Client: Which surface of the target does this minibinder cover?

Consultant: A patch of strands, helix and loops on a nitroreductase family deazaflavin-dependent oxidoreductase from the Terrabacteria group, where two tryptophans lie among charged residues. Every structure and binding outcome here is computed, with nothing measured.

Client: The target sequence is: MPDISDAARRALSSDKTIDITTTGKQTGQPRKTEIWFMYIEGRVFITGTPGQRDWYANLVSNPDFTFHLKESAKIDLTARATPVTEPEERRRVMSAPETEWYRGQATMDQLITGSPMIEVHFD

The starting binder is: SPEEDRKEFRRRLREDFLKRFDAFAAELRKQRELSEEQAGEKRRQWMRDFFASRGGGESLRRFLFP

Co-folded model of the target and the binder:
């Protein structure tokens, strides 16, 4: 059962820029990264253009992280990452209006094949 | 401070990017004759031009899209 405040729910539906704090795969130390998230039909995703990303490797190694809202609210959420690996779901995410600018950086086939992509789940 | 100036520059650059891309994408959708492949090519060309016009290469792109 999600136990997220109304302020956090509103921020997830309206904000774009967050920080995430992941556990470094090699160092075990916290790593804070500023990044955009996508809110698509009530689900939360973090993705990128094709290629390796340290934040993704960290989340695959340790899926527990902190999701820091910082625009309309300043709230830290305990979060867990699930890699999105199924091509059909990856296509759904990369076809959404919210991800249009990714389609300006790579072809759909490249995005489906090579983009880091995780779904965010909150406690 | 220099750190706060850098964060403000990033914020402004991201806001400028989103504003300009959204305007471009709105104009692109008016071109109903374009196939999806042609629209994709135009998005990618726009993106290259955006970064080139700012004297930026891969480092600026990586700055905006970590």
């Amino acid at each position: 059962m999600p136990d997220i405040s109304d302020a956090a729910r509103r921020a997830l539906s309206s904000d774009k820029t967050i920080d995430i704090t992941t556990t470094g795969k090699q160092t075990g130390q916290p790593r804070k990264t500023e990044i955009w998230f996508m809110y698509i039909e009530g689900r939360v995703f973090i993705t990128g253009t094709p290629g390796q990303r340290d934040w993704y490797a960290n989340l695959v190694s340790n899926p527990d992280f902190t999701f820091h809202l910082k625009e309309s609210a300043k709230i830290d959420l305990t979060a867990r990452a699930t890699p999105v690996t199924e091509p059909e779901e990856r296509r759904r995410v990369m076809s959404a209006p919210e991800t249009e600018w990714y389609r300006g950086q790579a072809t759909m086939d490249q995005l489906i094949t090579g983009s880091p992509m995780i779904e965010v789940h909150f406690d | 401070s220099p750190e706060e100036d850098r964060k403000e520059f990033r914020r402004r650059l991201r806001e400028d990017f989103l504003k300009r891309f959204d305007a471009f994408a709105a104009e692109l959708r008016k071109q109903r004759e374009l196939s999806e492949e042609q629209a994709g090519e135009k998005r990618r060309q726009w993106m290259r031009d955006f970064f080139a016009s700012r004297g930026g290469g891969e480092s600026l792109r990586r700055f905006l899209f970590p």

I begin with Arg61Lys and Phe65Gly in binder helix 3. Arg61 grazes target Gln105, while Phe65 rests against target Trp36, Trp101 and Gln105. Briefly, what is the expected effect?

Consultant: They are expected to diminish binding greatly, with no reliable bound arrangement. Glycine probably leaves a hole where the ring meets both tryptophans, though the edits are not separated. The start remains the incumbent, the best design so far, on which each variant is built.

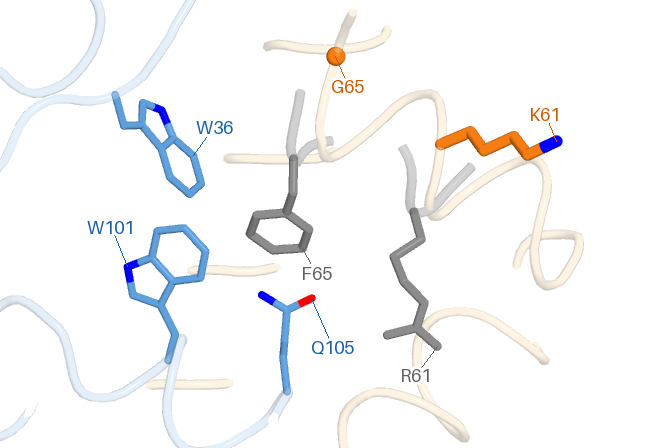
Phe65Gly and Arg61Lys, old side chains gray and new orange, with target Trp36, Trp101 and Gln105 in blue. In every panel, a dashed line is a polar contact in that particular model; the text goes by what most predictions agree on, which may be fewer bonds.

Client: Binder Arg43, in helix 2, salt-bridges target Glu100 and touches target Arg103 and Gly104. The binder's terminal Pro66 hydrogen-bonds through its backbone to target Arg53. True or false: Arg43Tyr with Pro66Trp binds less well than the incumbent.

Consultant: True, it is predicted to bind far less well. Its placement is uncertain; a lost charge pair or the added bulk could be responsible.

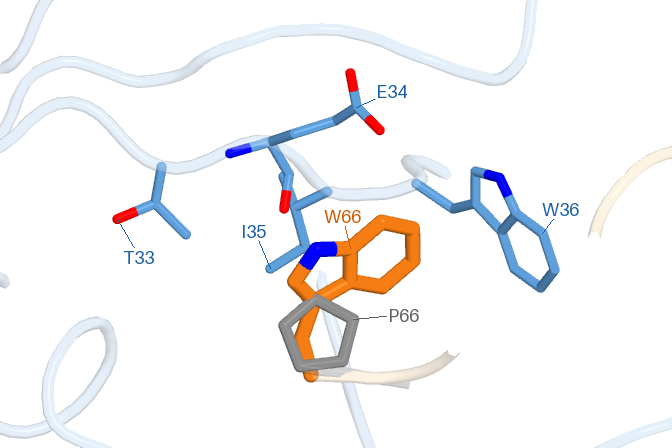
Pro66Trp with target Glu34, Ile35 and Trp36.

Client: Gln38Glu changes a helix 2 residue with no lasting target contact, and Pro66Asp replaces the proline bonded to target Arg53. Does this variant enhance binding?

Consultant: Yes, it greatly enhances predicted binding and becomes the incumbent, so both edits carry forward. Binder Asp66 salt-bridges target Arg53, while binder Glu38 stays unengaged. Binder Arg14, Arg61 and Leu64 gain packing against target Thr17, Gln105 and Trp36, respectively. The new charge pair is a plausible reason, but neither edit is tested alone.

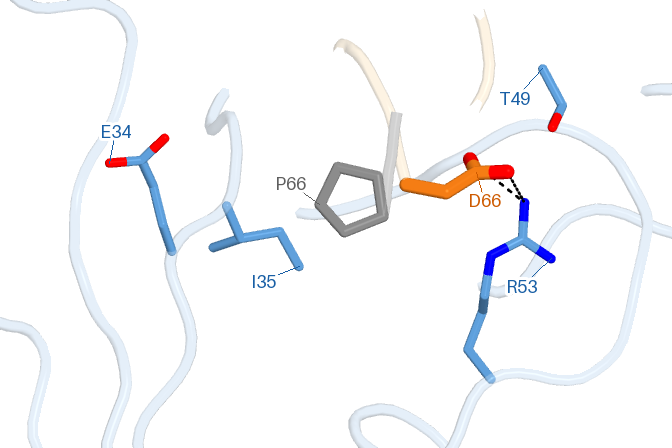
Pro66Asp with target Glu34, Thr49 and Arg53.

Client: Arg43Ile and Asp66Tyr replace the salt-bridge partners of target Glu100 and Arg53. Is that deleterious?

Consultant: Yes, it is predicted to be highly deleterious. No dependable complex emerges, perhaps because neither uncharged replacement can sustain its bridge.

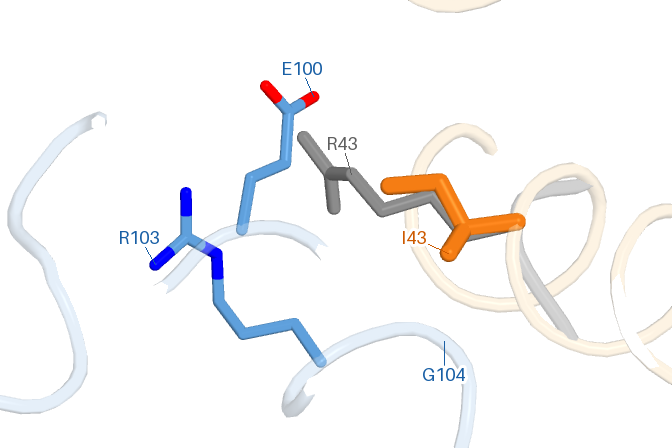
Arg43Ile with target Glu100, Arg103 and Gly104.

Client: Binder Phe17, in helix 1, touches target Trp101. Binder Met47, in helix 2, lies against target Trp101, Gly104 and Gln105. Is the Phe17Ile, Met47Thr variant a stronger binder than the incumbent?

Consultant: No, it is modelled as roughly equivalent and is not kept. The isoleucine still reaches target Trp101. The threonine loses that ring but hydrogen-bonds to target Gln105 and the Gly104 backbone. Elsewhere, binder Arg10 loses its bridge to target Glu34, and binder Arg14 loses packing. Gains and losses may cancel.

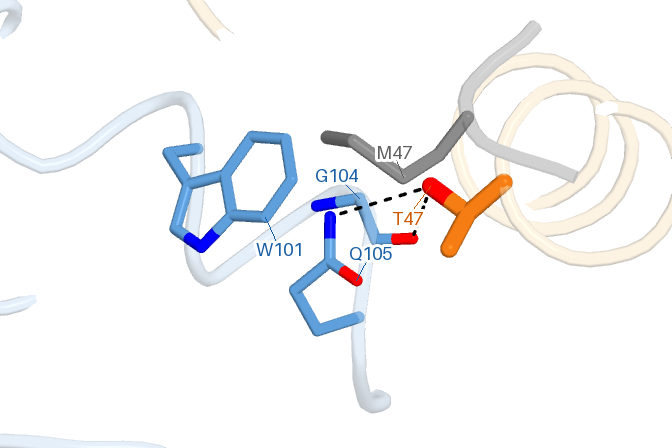
Met47Thr with target Trp101, Gly104 and Gln105.

Client: Binder Arg10, in helix 1, pairs with target Glu34. Binder Leu64, in helix 3, meets target Trp36 through packing and a backbone hydrogen bond. Do Arg10Ala and Leu64Val impair binding?

Consultant: Yes, predicted binding is severely impaired. Neither smaller residue holds a steady contact. Binder Arg11 takes over target Glu34, apparently without making up the loss, and also comes near the like-charged target Lys70.

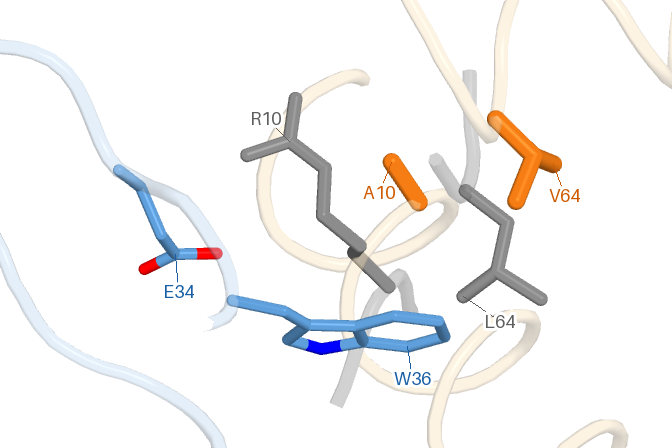
Leu64Val and Arg10Ala with target Glu34 and Trp36.

Client: Arg43Gln replaces the partner of target Glu100, and Phe65Asn the ring against both target tryptophans. In short, what effect is expected?

Consultant: Binding is expected to fall sharply, with no trustworthy placement. A small polar amide probably suits the aromatic patch poorly, and glutamine cannot form a salt bridge.

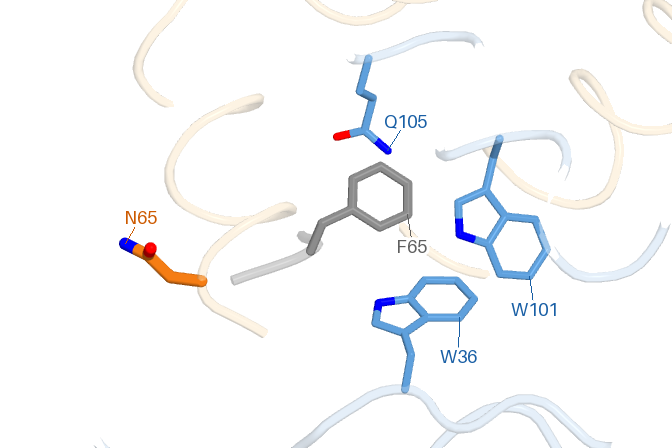
Phe65Asn with target Trp36, Trp101 and Gln105.

Client: Binder Phe21, in helix 1, leans on target Glu100 and Trp101, and binder Leu64 on target Trp36. True or false: with Phe21Asn and Leu64Trp, binding falls short of the incumbent's.

Consultant: True, far short in the prediction, and the new contacts are uncertain. Asparagine gives up nonpolar surface, while tryptophan may be too large for the leucine's place.

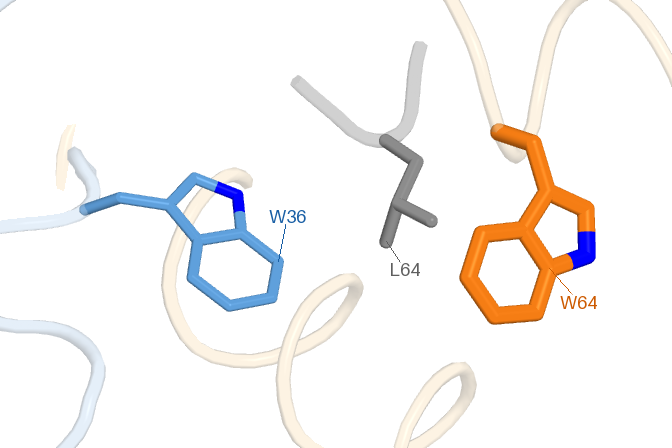
Leu64Trp with target Trp36.

Client: Binder Arg43 bridges to target Glu100, and binder Arg61 now touches and hydrogen-bonds to target Gln105. Does the Arg43Asn, Arg61Lys variant enhance binding?

Consultant: No, it reduces predicted binding. The asparagine bonds to the backbone of target Glu100 and touches target Gly104. The lysine still meets target Gln105, without the hydrogen bond. These contacts seem to repay only part of what the arginines provide.

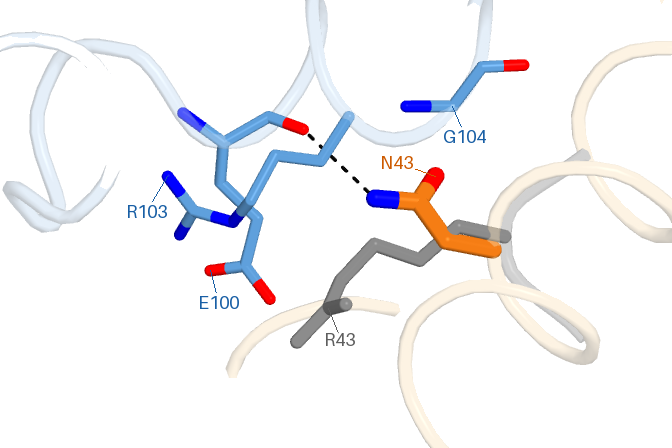
Arg43Asn with target Glu100, Arg103 and Gly104.

Client: Arg10Glu and Arg43Lys alter the partners of target Glu34 and Glu100. Are they deleterious?

Consultant: Yes, strongly so in the prediction, which finds no convincing complex. The new glutamate probably repels target Glu34. Lysine keeps the positive charge with a different reach, and its share of the loss is unknown.

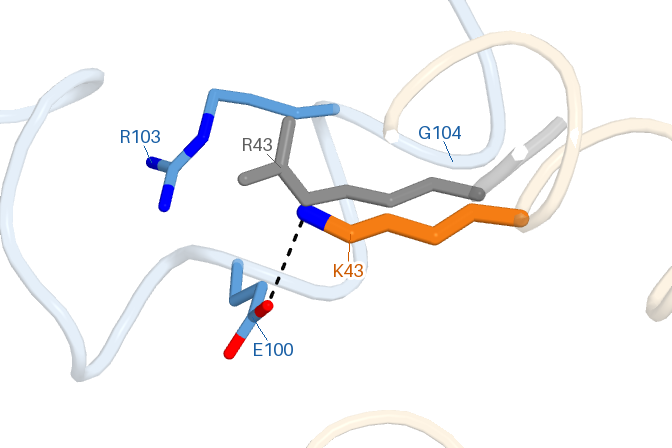
Arg43Lys with target Glu100, Arg103 and Gly104.

Client: Arg43Gln and Phe65Leu change the residues facing target Glu100 and the target tryptophans. Is this variant stronger than the incumbent?

Consultant: No, it is computed to be much weaker, with no settled position. Leucine is hydrophobic but may not replace a flat ring; the missing salt bridge could also explain it.

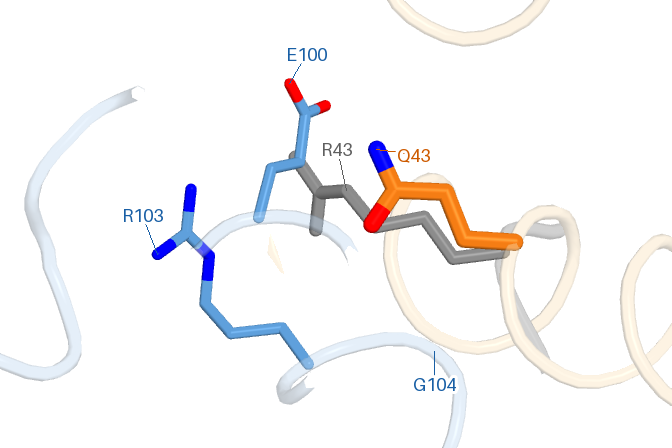
Arg43Gln with target Glu100, Arg103 and Gly104.

Client: In helix 1, binder Arg14 lies against target Thr17 and Trp36 and bridges to target Glu34 and Glu71. Binder Ala25 just brushes target Glu100. Do Arg14Gln and Ala25Ser impair binding?

Consultant: Yes, modelled binding is impaired. The glutamine retains only target Trp36. The serine hydrogen-bonds to target Glu100, but binder Arg29 loses its bridge there. Trading charge pairs for a neutral bond appears unfavorable here.

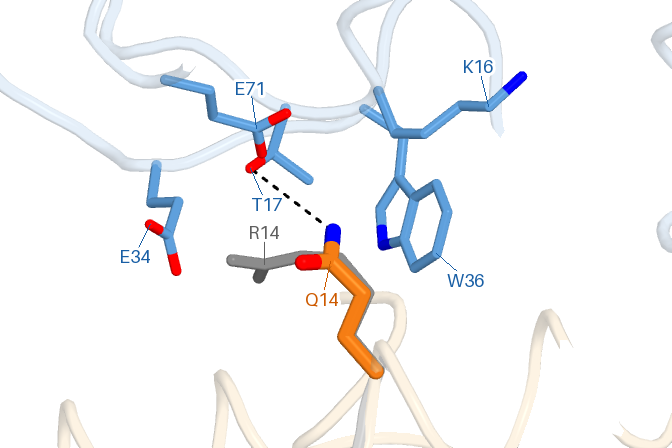
Arg14Gln with target Thr17, Glu34, Trp36 and Glu71.

Client: Arg14His and Phe65Ile replace two residues touching target Trp36, the first also paired with target Glu34 and Glu71. What is the expected effect, briefly?

Consultant: They are expected to diminish binding greatly, leaving the interface unresolved. Histidine is shorter and mostly neutral, so it probably misses the acids, while branched isoleucine may fit the tryptophans poorly.

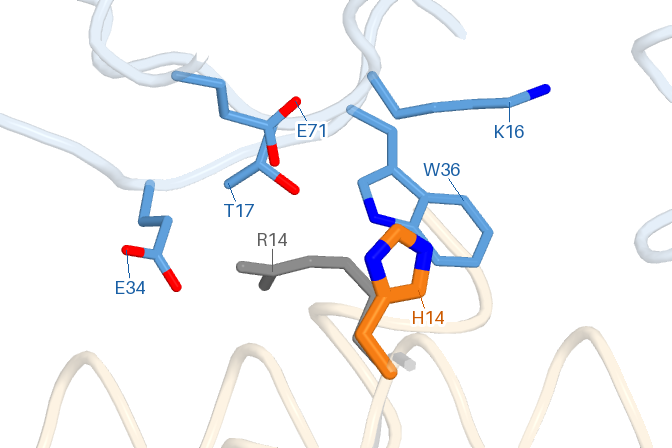
Arg14His with target Thr17, Glu34, Trp36 and Glu71.

Client: In helix 2, binder Glu36 skims target Arg103. Binder Arg44 bonds to that residue's backbone and covers target Gly104 and Ala106. True or false: Glu36Tyr with Arg44Leu binds less well than the incumbent.

Consultant: True, predicted binding is far poorer, with no clear docking. Leucine's side chain cannot donate that hydrogen bond, and removing an acid near target Arg103 may add to the cost.

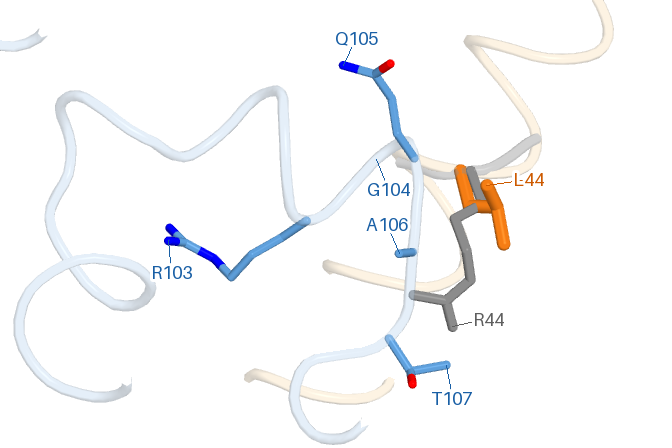
Arg44Leu with target Arg103, Gly104 and Ala106.

Client: Glu36Gln changes that light contact with target Arg103, and Phe65Leu the ring on the target tryptophans. Does this variant enhance binding?

Consultant: No, it sharply reduces predicted binding, and the contacts cannot be trusted. Phe65Leu now fares badly with two different companions, which suggests the ring matters without proving it.

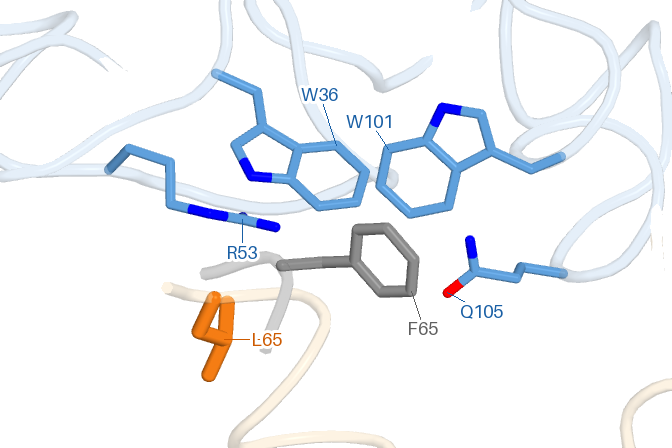
Phe65Leu with target Trp36, Arg53, Trp101 and Gln105.

Client: Binder Phe21 touches target Glu100 and Trp101, and binder Arg44 holds the backbone of target Arg103. Are Phe21His and Arg44Thr deleterious?

Consultant: Yes, they are modelled as very deleterious, with no well-defined complex. Histidine may be too polar for this spot, and threonine too short to reach the backbone.

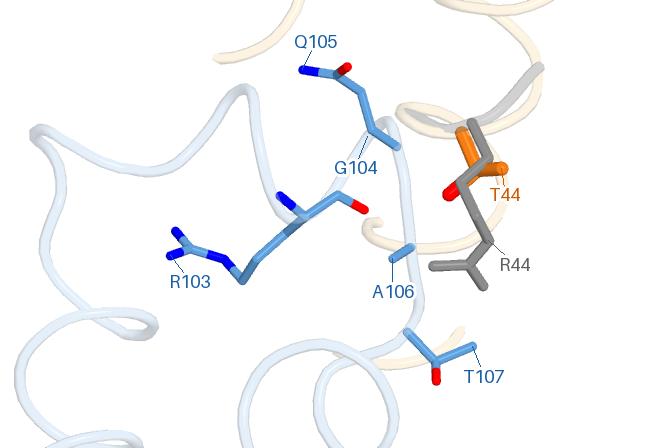
Arg44Thr with target Arg103, Gly104 and Ala106.

Client: Arg61Leu replaces a hydrogen-bond partner of target Gln105, and Phe65Glu the ring against both target tryptophans. Is this variant stronger than the incumbent?

Consultant: No, it is predicted to be far weaker and cannot be placed reliably. Burying a carboxylate against aromatic rings is probably costly, and leucine cannot keep the hydrogen bond.

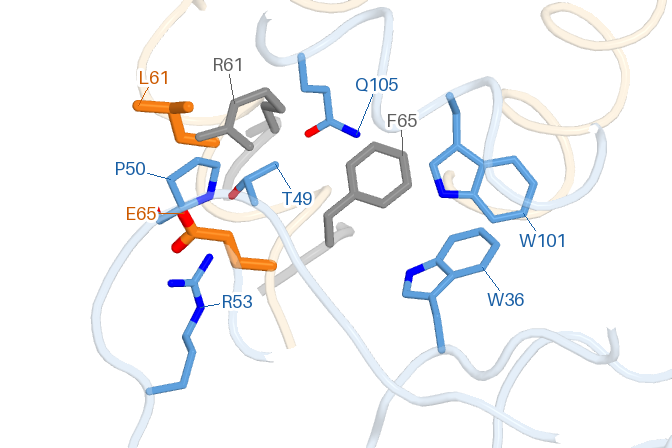
Phe65Glu and Arg61Leu with target Trp36, Arg53, Trp101 and Gln105.

Client: Binder Arg29, in helix 1, salt-bridges target Glu100, while binder Arg54, in helix 2, has no persistent target contact. Do Arg29His and Arg54Tyr impair binding?

Consultant: No, they improve predicted binding, and this variant becomes the incumbent. The histidine hydrogen-bonds to target Glu100, and the tyrosine makes no steady target contact. The contacts do not explain the gain, and neither edit can take sole credit.

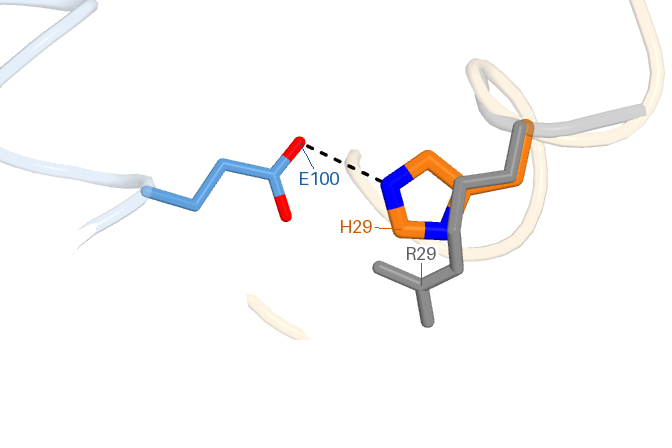
Arg29His with target Glu100.

Client: Which design is best overall?

Consultant: The one carrying Gln38Glu, Pro66Asp, Arg29His and Arg54Tyr. It is predicted to bind far better than the start, with a confidently modelled interface.

Its sequence is: SPEEDRKEFRRRLREDFLKRFDAFAAELHKQRELSEEEAGEKRRQWMRDFFASYGGGESLRRFLFD

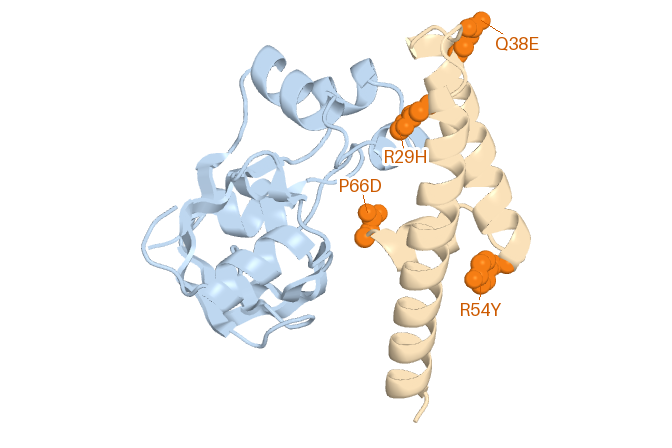
The whole final complex, with the target pale blue, the binder pale orange and side chains that differ from the start as orange spheres.

Client: What does this target want from a binder?

Consultant: The predictions favor a hydrophobic center over target Trp36 and Trp101, supplied by binder Phe17, Leu18, Phe21, Met47, Leu64 and Phe65. Isoleucine at binder position 17 together with threonine at 47 is tolerated.

Around that center they favor complementary charges: binder Arg10 and Arg14 for target Glu34, binder Arg43 for target Glu100, and binder Asp66 for target Arg53. Long hydrogen-bond donors, binder Arg44 and Arg61, reach the target's Arg103 backbone and Gln105, while histidine serves at binder position 29.

Because the edits come in pairs, each single-position preference is an inference. Still, the predictions argue against replacing binder Phe65 or Phe21, resizing binder Leu64, or shortening, neutralizing or reversing the charge of the arginines at binder positions 10, 14, 43, 44 and 61.